# Reading a helical minibinder against a sigma factor region 4 domain

The target is an RNA polymerase sigma factor 70 region 4 type 2 domain-containing protein from Acidimicrobiales; domains of this family typically help recognize promoter DNA. The binder is an 84-residue helical minibinder.

Target sequence: MGVRFEDLVERDGRRLRGALVAAFGTDLGADAAAEALAYGWENWERVGRMENPVGYLFRVGYNLAKRQRDRESRRPLFPAPAPADLPHVEPGLLAALTELTESQRIAVVLVHAYGWPLIEVAELLEVSHSTVRTHVARALEQLQAQLEVHQDVD

Starting binder sequence: SMVYVLIVFLLFALEYADDEKEIREAVENIMKHLEELPDSPNKRKLMELLRRIIEEKVSDPAEAIRRIMKFMREEGFIPPEGDQ

Predicted structure:
Amino acid sequence: MGVRFEDLVERDGRRLRGALVAAFGTDLGADAAAEALAYGWENWERVGRMENPVGYLFRVGYNLAKRQRDRESRRPLFPAPAPADLPHVEPGLLAALTELTESQRIAVVLVHAYGWPLIEVAELLEVSHSTVRTHVARALEQLQAQLEVHQDVD
Amino acid sequence: SMVYVLIVFLLFALEYADDEKEIREAVENIMKHLEELPDSPNKRKLMELLRRIIEEKVSDPAEAIRRIMKFMREEGFIPPEGDQ
Repeated sequence: MGVRFEDLVERDGRRLRGALVAAFGTDLGADAAAEALAYGWENWERVGRMENPVGYLFRVGYNLAKRQRDRESRRPLFPAPAPADLPHVEPGLLAALTELTESQRIAVVLVHAYGWPLIEVAELLEVSHSTVRTHVARALEQLQAQLEVHQDVD
Repeated sequence: SMVYVLIVFLLFALEYADDEKEIREAVENIMKHLEELPDSPNKRKLMELLRRIIEEKVSDPAEAIRRIMKFMREEGFIPPEGDQ
């Protein structure tokens, strides 16, 4: 409400980036987060007065990334961006993440990769607390099953 | 194996970390989730690795990732390099 833009970035920038990367993958998600934050900076007088500035900026980024996705050929959500190659286990995990529904993927990544309380995820996604709990539980069940199959190889 | 799932989420968070502060926050979050799991040799070894990353103030995400990947190979979470 009365927060400075710099305060939002420090407290919520990783939350925003994490949510958009979970939704749209590495390239589109990171670009959308940067664009959403730029939009917030340029419009801070209005955005900073909202009840939920980070939720609003998530929707700005979501819409930007959706339009960009519609204009481009489909890309893998999680390509191998690091200079050092990750082992082949990473492709199996990334496939498991892409097989989740968008809501399941966003929820489980925010909770388990970024440590969000369920109530904050519910507010961001505009769903009930119980819906978030269900998304996370189903996501974990699917991931554990897929990772157990991978580990069964020898 | 919930330890393995947590490692994977840590790697996800580290891929998008930009500096020492973000690396430390990602590592601390995973350490909190690890504390909730039953004690095990792999849990203890991972906790020690993560503590060292924080103590050394590792500021390069690729270095943090490389150490975690080495741990995964040594402990059998993933195959040795070069497997077909």

The site poses a mixed chemical problem. Target residues Leu93, Leu97, Val108, Val109, Leu140, Leu143 and Leu147 offer greasy surface, while Arg14 and Arg17 bring positive charge close by. Exposed backbone and polar groups lie between and around them. A binder has to satisfy all of this with one continuous face.

All structures and outcomes here come from computation; nobody has measured binding. Each variant is compared with the current lead, the best design so far, and its changes are kept only if it takes over that role.

## 1. Y16E

Tyr16 sits near the end of binder helix 1. It packs against target Val21 and Thr26 and hydrogen-bonds to Thr26. The change replaces this large aromatic with a shorter, negatively charged side chain.

The variant outperforms the starting design in silico and becomes the current lead, so Glu16 is carried forward. Glu16 gives up the Tyr16 contacts and forms a salt bridge with target Arg17. That attraction between opposite charges probably contributes. Nearby, binder Glu15 now packs on Val89.

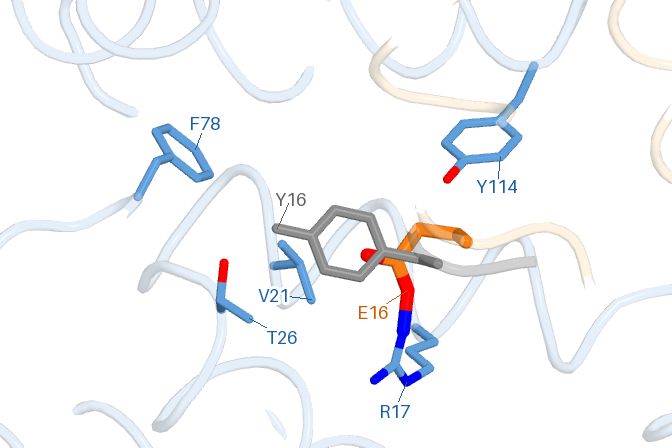
Y16E, with the old side chain in gray, the new one in orange and target residues Arg17, Val21, Thr26, Phe78 and Tyr114 in blue. In every panel, a dashed line is a polar contact in that particular model; the text follows the consensus of the predictions, so the two can differ.

## 2. Y4L, E15Y, A62K and M69E

In helix 1, Tyr4 packs on target Leu93 and Leu147, and Glu15 on Val89. In helix 4, Ala62 touches Pro87, while Met69 packs on Val89, Glu90 and Leu93. All four change together.

The combination is predicted to boost binding and becomes the current lead, with all four changes kept. Leu4 retains Leu147, Tyr15 moves to Leu86, and Lys62 reaches Asp85. Glu69 packs on His88, and its side chain hydrogen-bonds to the backbone of Val89. Lys62 beside Asp85 is a plausible charge match, but no single change can be credited.

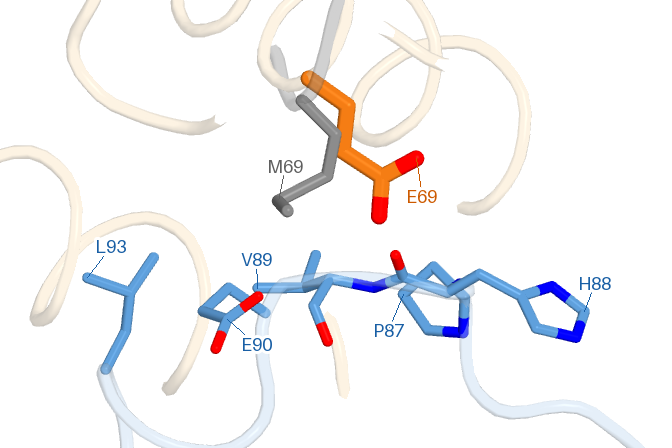
M69E, shown with target residues Pro87, His88, Val89, Glu90 and Leu93.

## 3. M2L, L6F, F9A and F12N

All four positions lie on helix 1. Met2 packs on target Leu140 and Gln144, and Leu6 only grazes His112. Phe9 fills a greasy region formed by Leu97, Val108, Val109, His112, Ala113 and Leu143. Phe12 packs on Val21, Phe78, Leu97, Val109 and Tyr114.

This variant is predicted to diminish binding severely, and the current lead stays. The model finds no trustworthy placement, so new contacts cannot be read. Losing two large aromatics, one of them to a polar residue, probably hurts, though the four changes are not separated.

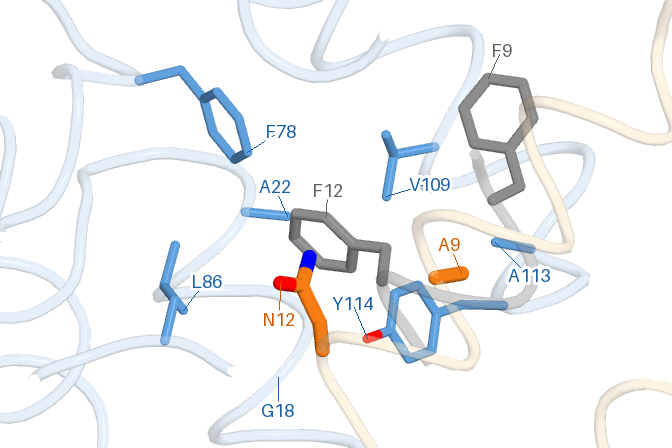
F9A and F12N, shown with target residues Gly18, Ala22, Phe78, Leu86, Val109, Ala113 and Tyr114.

## 4. F9Y, L11E, F12E and E22L

Phe9 and Phe12 again change, now to Tyr and Glu. Leu11, which lightly meets target Val89 and Leu93, becomes Glu. On helix 2, Glu22 packs on Arg14 and forms a salt bridge with it; Leu removes that charge.

The set is strongly deleterious in the predictions, and the current lead is unchanged. Its pose is too uncertain to assign contacts. Acidic groups on a greasy face and the loss of a charge partner for Arg14 are both reasonable suspects.

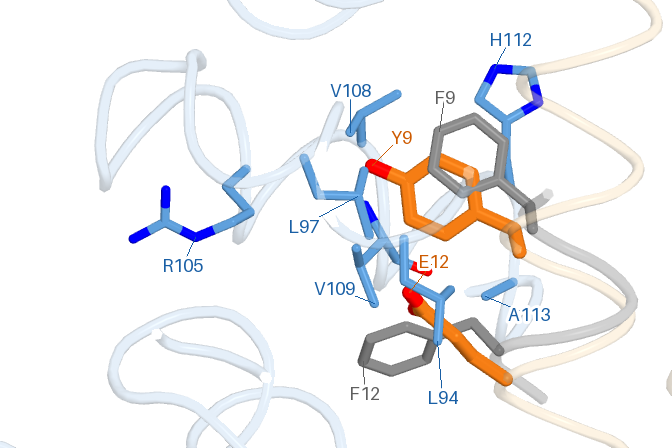
F9Y and F12E, with the variant laid onto the earlier design's pose, near target residues Leu94, Leu97, Arg105, Val108, Val109, His112 and Ala113.

## 5. F12H, E16Y, A17Q and I65A

Phe12 has its broad hydrophobic contacts, and Glu16 pairs with target Arg17 while its backbone hydrogen-bonds to Arg14. Ala17 barely meets Arg14, and Ile65 on helix 4 packs on Pro87. The changes bring His, Tyr, Gln and Ala to these positions.

The variant underperforms the current lead by a wide margin in silico, so none is kept. His12 retains only Tyr114, by packing and a hydrogen bond. Tyr16 returns to Val21 and Thr26, Gln17 packs on Tyr114, and Ala65 has no steady contact. The smaller, more polar ring at position 12 likely fills the greasy surface less well.

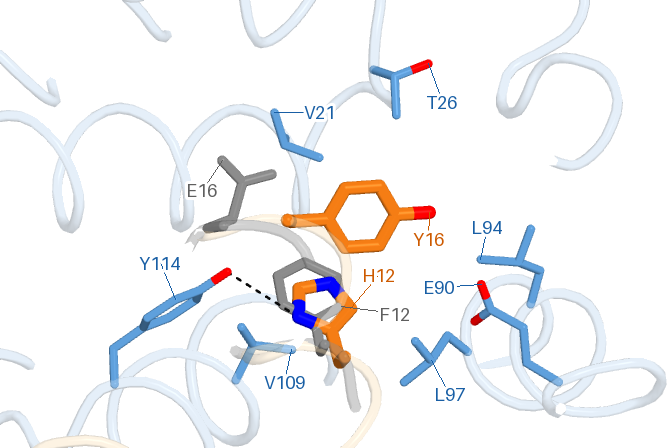
F12H and E16Y, shown with target residues Val21, Thr26, Glu90, Leu94, Leu97, Val109 and Tyr114.

## 6. M2L, F9V, A13V and Y15S

Met2 packs on target Leu140 and Gln144, Phe9 on its wide hydrophobic patch, Ala13 on Ala113, and Tyr15 on Leu86. The Ala13 backbone also hydrogen-bonds to Arg14. This variant alters all four side chains.

Predicted binding falls sharply, and the current lead stands. Val9 keeps only His112 and Ala113 of the old Phe9 contacts. Leu2 holds Leu140, Val13 packs on Ala113 and Tyr114, and Ser15 makes no steady contact. Lost bulk at position 9 is a likely part of the problem, within a bundled result.

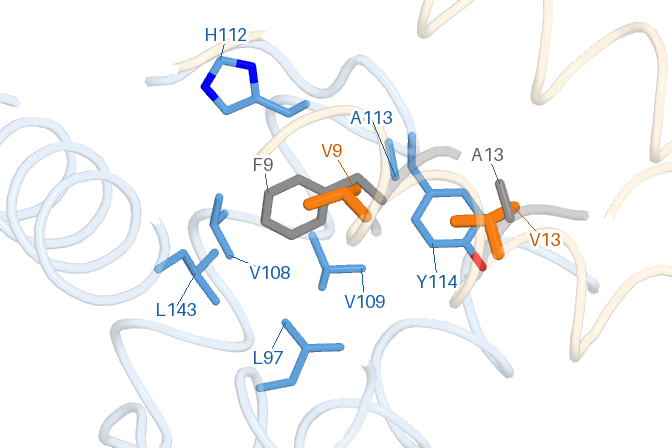
F9V and A13V, shown with target residues Leu97, Val108, Val109, His112, Ala113, Tyr114 and Leu143.

## 7. F9T, A17Y, N29H and I65M

Phe9 becomes the small, polar-capped Thr. Ala17, with its slight contact to target Arg14, becomes Tyr. Asn29 on helix 2, whose side chain hydrogen-bonds to the backbone of His112, becomes His, and Ile65, packed on Pro87, becomes Met.

The combination is predicted to be markedly deleterious; the current lead remains. No dependable pose emerges, so the fate of each contact is unknown. Thr9 offers less greasy surface than Phe9, which may matter here.

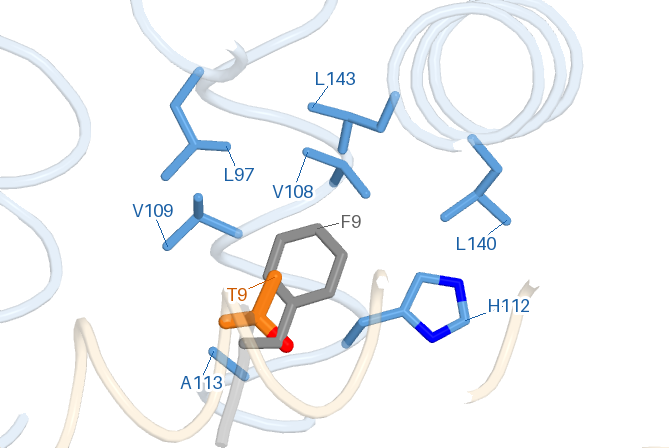
F9T, shown with target residues Leu97, Val108, Val109, His112, Ala113, Leu140 and Leu143.

## 8. E22K

This single change reverses the charge at position 22. Glu22 packs on target Arg14 and forms a salt bridge with it; Lys is similarly long but positive.

E22K is predicted to diminish binding greatly, and Glu22 stays in the current lead. Lys22 has no steady target contact, and Lys62 also loses Asp85. Because nothing else changes in sequence, this isolates the effect: a positive side chain is a poor match for the nearby arginines, most likely through charge repulsion.

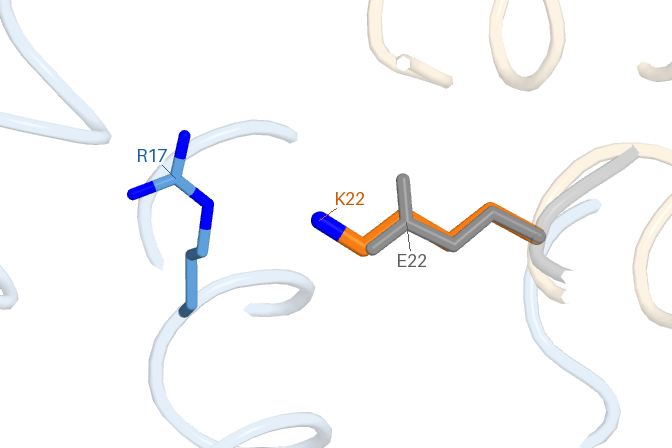
E22K, with the old binder laid onto the new pose, near target residue Arg17.

## 9. F9Y

Phe9 is tested alone. It packs on target Leu97, Val108, Val109, His112, Ala113 and Leu143, and Tyr keeps the aromatic ring while adding one hydroxyl.

Even so, the variant falls far behind the current lead in silico, and Phe9 is retained. The model no longer gives a confident pose. The likely reason is that this greasy surroundings tolerates the added polar group poorly; the contacts cannot confirm it.

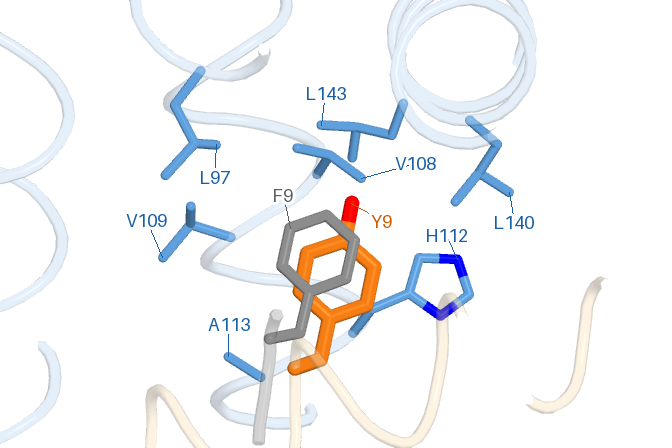
F9Y, shown with target residues Leu97, Val108, Val109, His112, Ala113, Leu140 and Leu143.

## 10. E22R, N29K, I30L and K62F

On helix 2, Glu22 pairs with target Arg14, the Asn29 side chain hydrogen-bonds to the His112 backbone, and Ile30 just reaches His112. On helix 4, Lys62 packs on Asp85. All four are replaced.

The variant is predicted to be strongly deleterious, leaving the current lead in place. Arg22 now sits against Arg14 with like charge. Lys29 makes only slight contacts around His112 to Gly115, Leu30 has no steady contact, and Phe62 merely grazes Pro87. Repulsion at position 22 is a likely contributor.

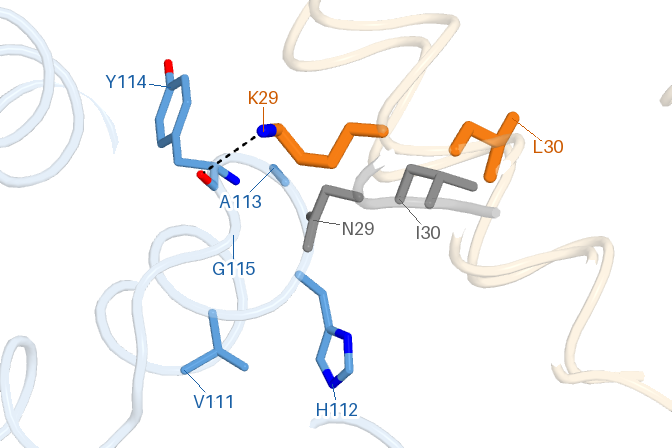
N29K and I30L, shown with target residues Val111, His112, Ala113, Tyr114 and Gly115.

## 11. Y15K, E16R, E22R and R73A

Tyr15 packs on target Leu86, Glu16 pairs with Arg17, and Glu22 pairs with Arg14. Arg73 on helix 4 makes a faint contact with His88. The changes put positive charges at the first three positions and remove one at the fourth.

Predicted binding is much weaker, and the current lead holds. The pose is unreliable, so there are no new contacts to describe. Replacing two acids with arginines near an arginine-bearing surface probably creates repulsion.

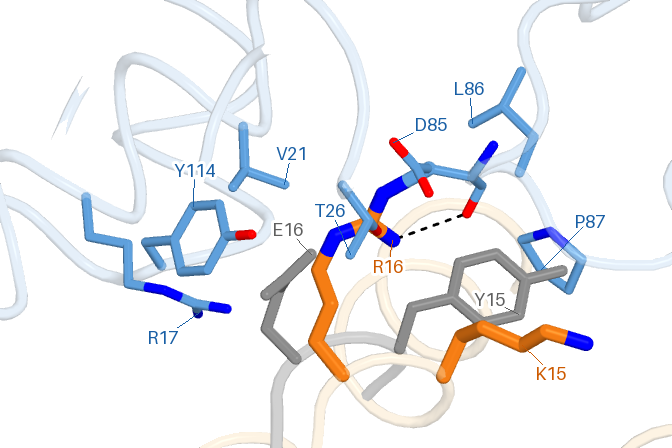
Y15K and E16R, shown with target residues Arg17, Val21, Thr26, Asp85, Leu86, Pro87 and Tyr114.

## 12. S1L

Ser1, at the binder's start, barely meets target Gln144 and Glu148. This single change gives it a larger, greasy side chain.

The variant underperforms the current lead in silico, so Ser1 stays. Leu1 does pack on Gln144, Leu147 and Glu148, but Met2 loses Leu140, Ala13 loses Ala113, and Lys62 loses Asp85. Other contacts appear elsewhere, and the contacts alone do not settle why the balance is unfavorable.

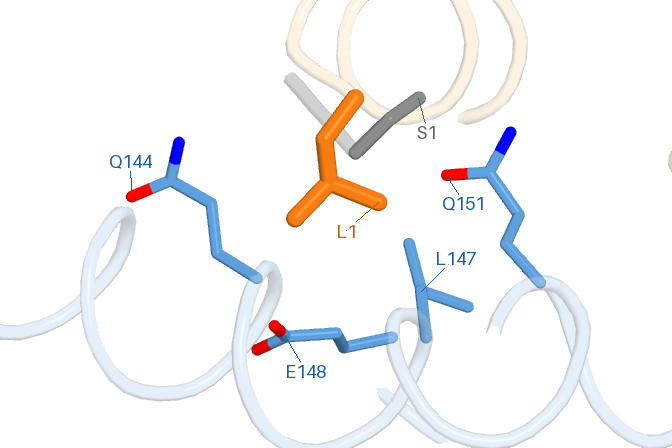
S1L, shown with target residues Gln144, Leu147, Glu148 and Gln151.

## 13. S1M, E69Y, M72S and I78L

Ser1 has its slight contacts. On helix 4, Glu69 packs on target His88 and its side chain hydrogen-bonds to the Val89 backbone, while Met72 packs on Leu93. Ile78, in the closing loop, packs on Glu90.

Together the changes are predicted to be deleterious, and the current lead is kept. Tyr69 packs on Val89 and Glu90 and hydrogen-bonds to both backbones; Leu78 shifts to Leu93. Met1 touches only Gln144, and Ser72 only grazes Leu93. The weaker greasy contact at position 72 may contribute, but the bundle hides its share.

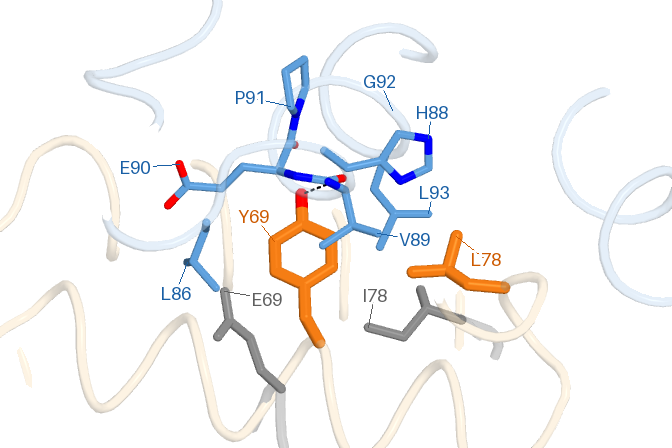
E69Y and I78L, shown with target residues Leu86, His88, Val89, Glu90, Pro91, Gly92 and Leu93.

## 14. F9Y, F12I, E16L and A17V

Phe9 and Phe12 fill the central greasy surface, Glu16 pairs with target Arg17, and Ala17 lightly meets Arg14. Here they become Tyr, Ile, Leu and Val.

The variant is predicted to bind far less well than the current lead, which remains. No confident pose is available. F9Y is already costly by itself, so the result says little about the other three changes.

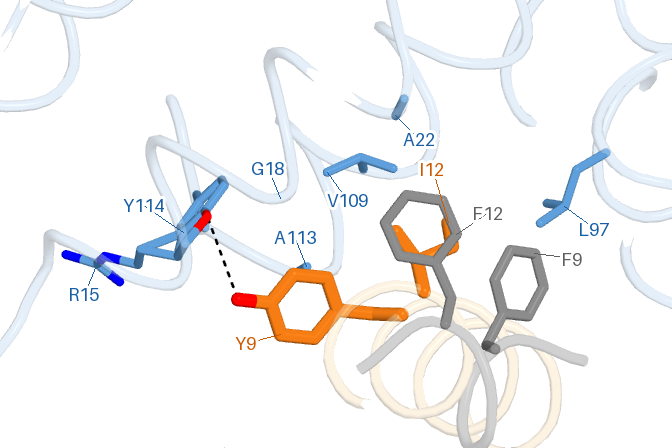
F9Y and F12I, shown with target residues Arg15, Gly18, Ala22, Leu97, Val109, Ala113 and Tyr114.

## 15. M2G, L4D, L11F and F12V

Met2 packs on target Leu140 and Gln144, Leu4 on Leu147, and Phe12 on its five-residue patch; Leu11 only skims Val89 and Leu93. All four helix 1 residues change.

The set is predicted to diminish binding, and the current lead is not replaced. Gly2 barely meets Gln144. Asp4 still packs on Leu147 and hydrogen-bonds to Gln151, Phe11 makes slight contacts, and Val12 keeps only Tyr114 while adding Ala113. Reduced greasy bulk at positions 2 and 12 is a likely, unseparated cause.

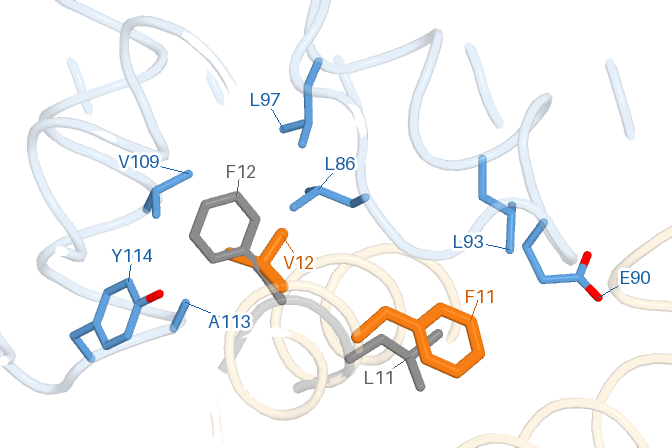
L11F and F12V, shown with target residues Leu86, Glu90, Leu93, Leu97, Val109, Ala113 and Tyr114.

## 16. L11H, E22G, I30L and E69Q

Leu11 and Ile30 make slight contacts, Glu22 pairs with target Arg14, and Glu69 packs on His88 and hydrogen-bonds to the Val89 backbone. This variant changes all four.

It underperforms the current lead in silico, so the changes are dropped. His11 packs on Val89 and Leu93, but Gly22 barely reaches Arg14, Leu30 has no steady contact, and Gln69 only brushes its neighbors. Removing the negative charge at position 22 probably matters, though the other changes cloud the result.

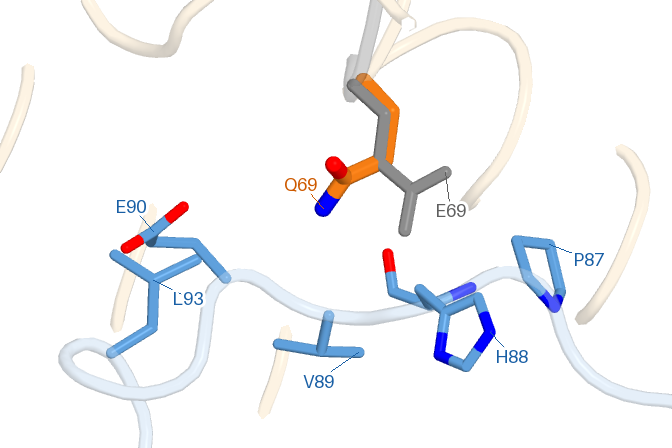
E69Q, shown with target residues Pro87, His88, Val89, Glu90 and Leu93.

## 17. V8L

Val8 on helix 1 packs on target Leu93. Leu is slightly larger and equally greasy.

The change is predicted to be neutral, and the current lead keeps Val8. Leu8 still packs on Leu93, consistent with one aliphatic side chain replacing another. Elsewhere, Ile78 gains Val89, while Phe12 loses Val21, Glu69 loses its hydrogen bond and Met72 loses Leu93.

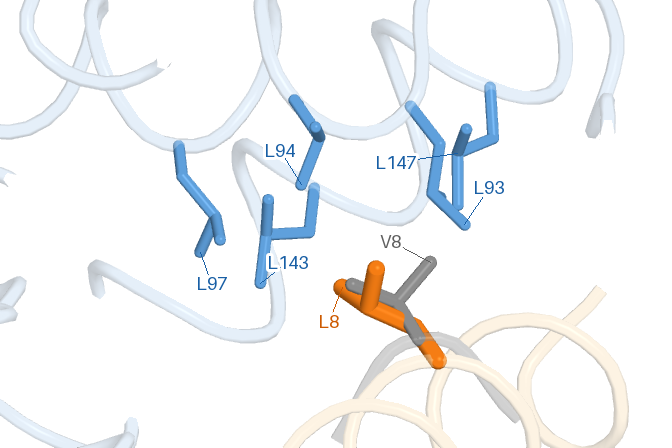
V8L, shown with target residues Leu93, Leu94, Leu97, Leu143 and Leu147.

## 18. V3I, E16N, D18M and I68V

Val3, Asp18 and Ile68 have no steady target contact in the current lead. Glu16 pairs with target Arg17, and its backbone hydrogen-bonds to Arg14. The changes make position 16 neutral and position 18 greasy.

The combination is predicted to be beneficial and becomes the current lead, with all four changes carried forward. Asn16 only lightly meets Arg17, Val21 and Tyr114, while Met18 packs on Arg17. Ile3 and Val68 still make no steady contact. Met18 may compensate for the lost salt bridge, but this is uncertain because the changes came together.

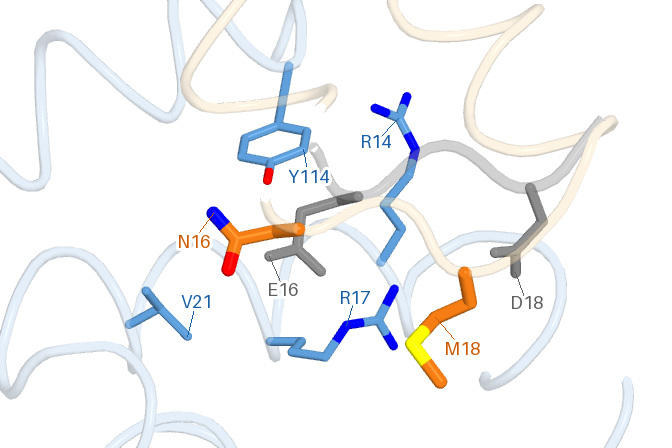
E16N and D18M, shown with target residues Arg14, Arg17, Val21 and Tyr114.

## The final design

The best design overall is this last lead. It combines Y4L, E15Y, A62K and M69E with V3I, D18M, I68V and Asn at position 16. It is predicted to bind far better than the starting design, with a confident modelled interface.

Final binder sequence: SMILVLIVFLLFALYNAMDEKEIREAVENIMKHLEELPDSPNKRKLMELLRRIIEEKVSDPKEAIRRVEKFMREEGFIPPEGDQ

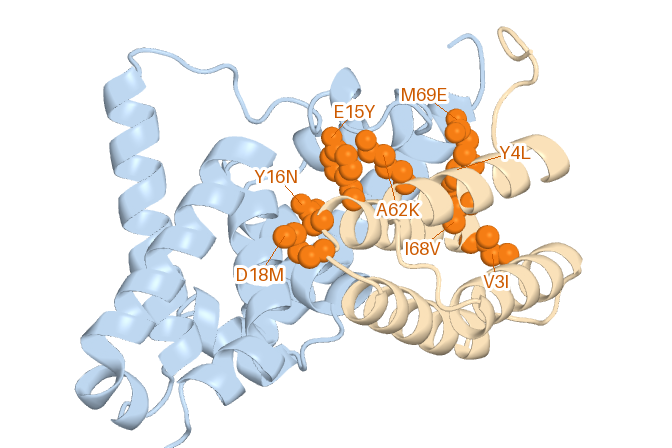
The whole final complex, with the target in pale blue, the binder in pale orange and the side chains that differ from the start as orange spheres.

## What this target wants from a binder

The predictions favor a greasy helix 1 face. Phe9 is its clearest requirement: Tyr alone is sharply unfavorable, and Ala, Val and Thr appear only in poor combinations. Phe12 also looks valuable, since every variant replacing it does worse, but none tests it alone. Leu4, Val5 and Val8 extend this face over target Leu93, Leu143 and Leu147; Val and Leu are near equals at position 8.

Helix 2 should present negative charge to target Arg14 and Arg17. Glu22 is supported by the isolated failure of Lys, and Glu25 adds a modelled salt bridge. Asn29 reaches the target backbone at His112 and Ala113, though its replacements were only tried in bundles.

The edges are more forgiving and less certain. At position 16, Glu improves on Tyr, yet Asn is acceptable alongside Met18, so a negative charge there is not essential. On helix 4, Glu69 near His88 and Met72 on Leu93 are reasonable to keep. Avoid polar or shrunken side chains at positions 9 and 12, positive charge at position 22, and the assumption that extra contact always helps: S1L gains contacts and is still predicted to bind less well.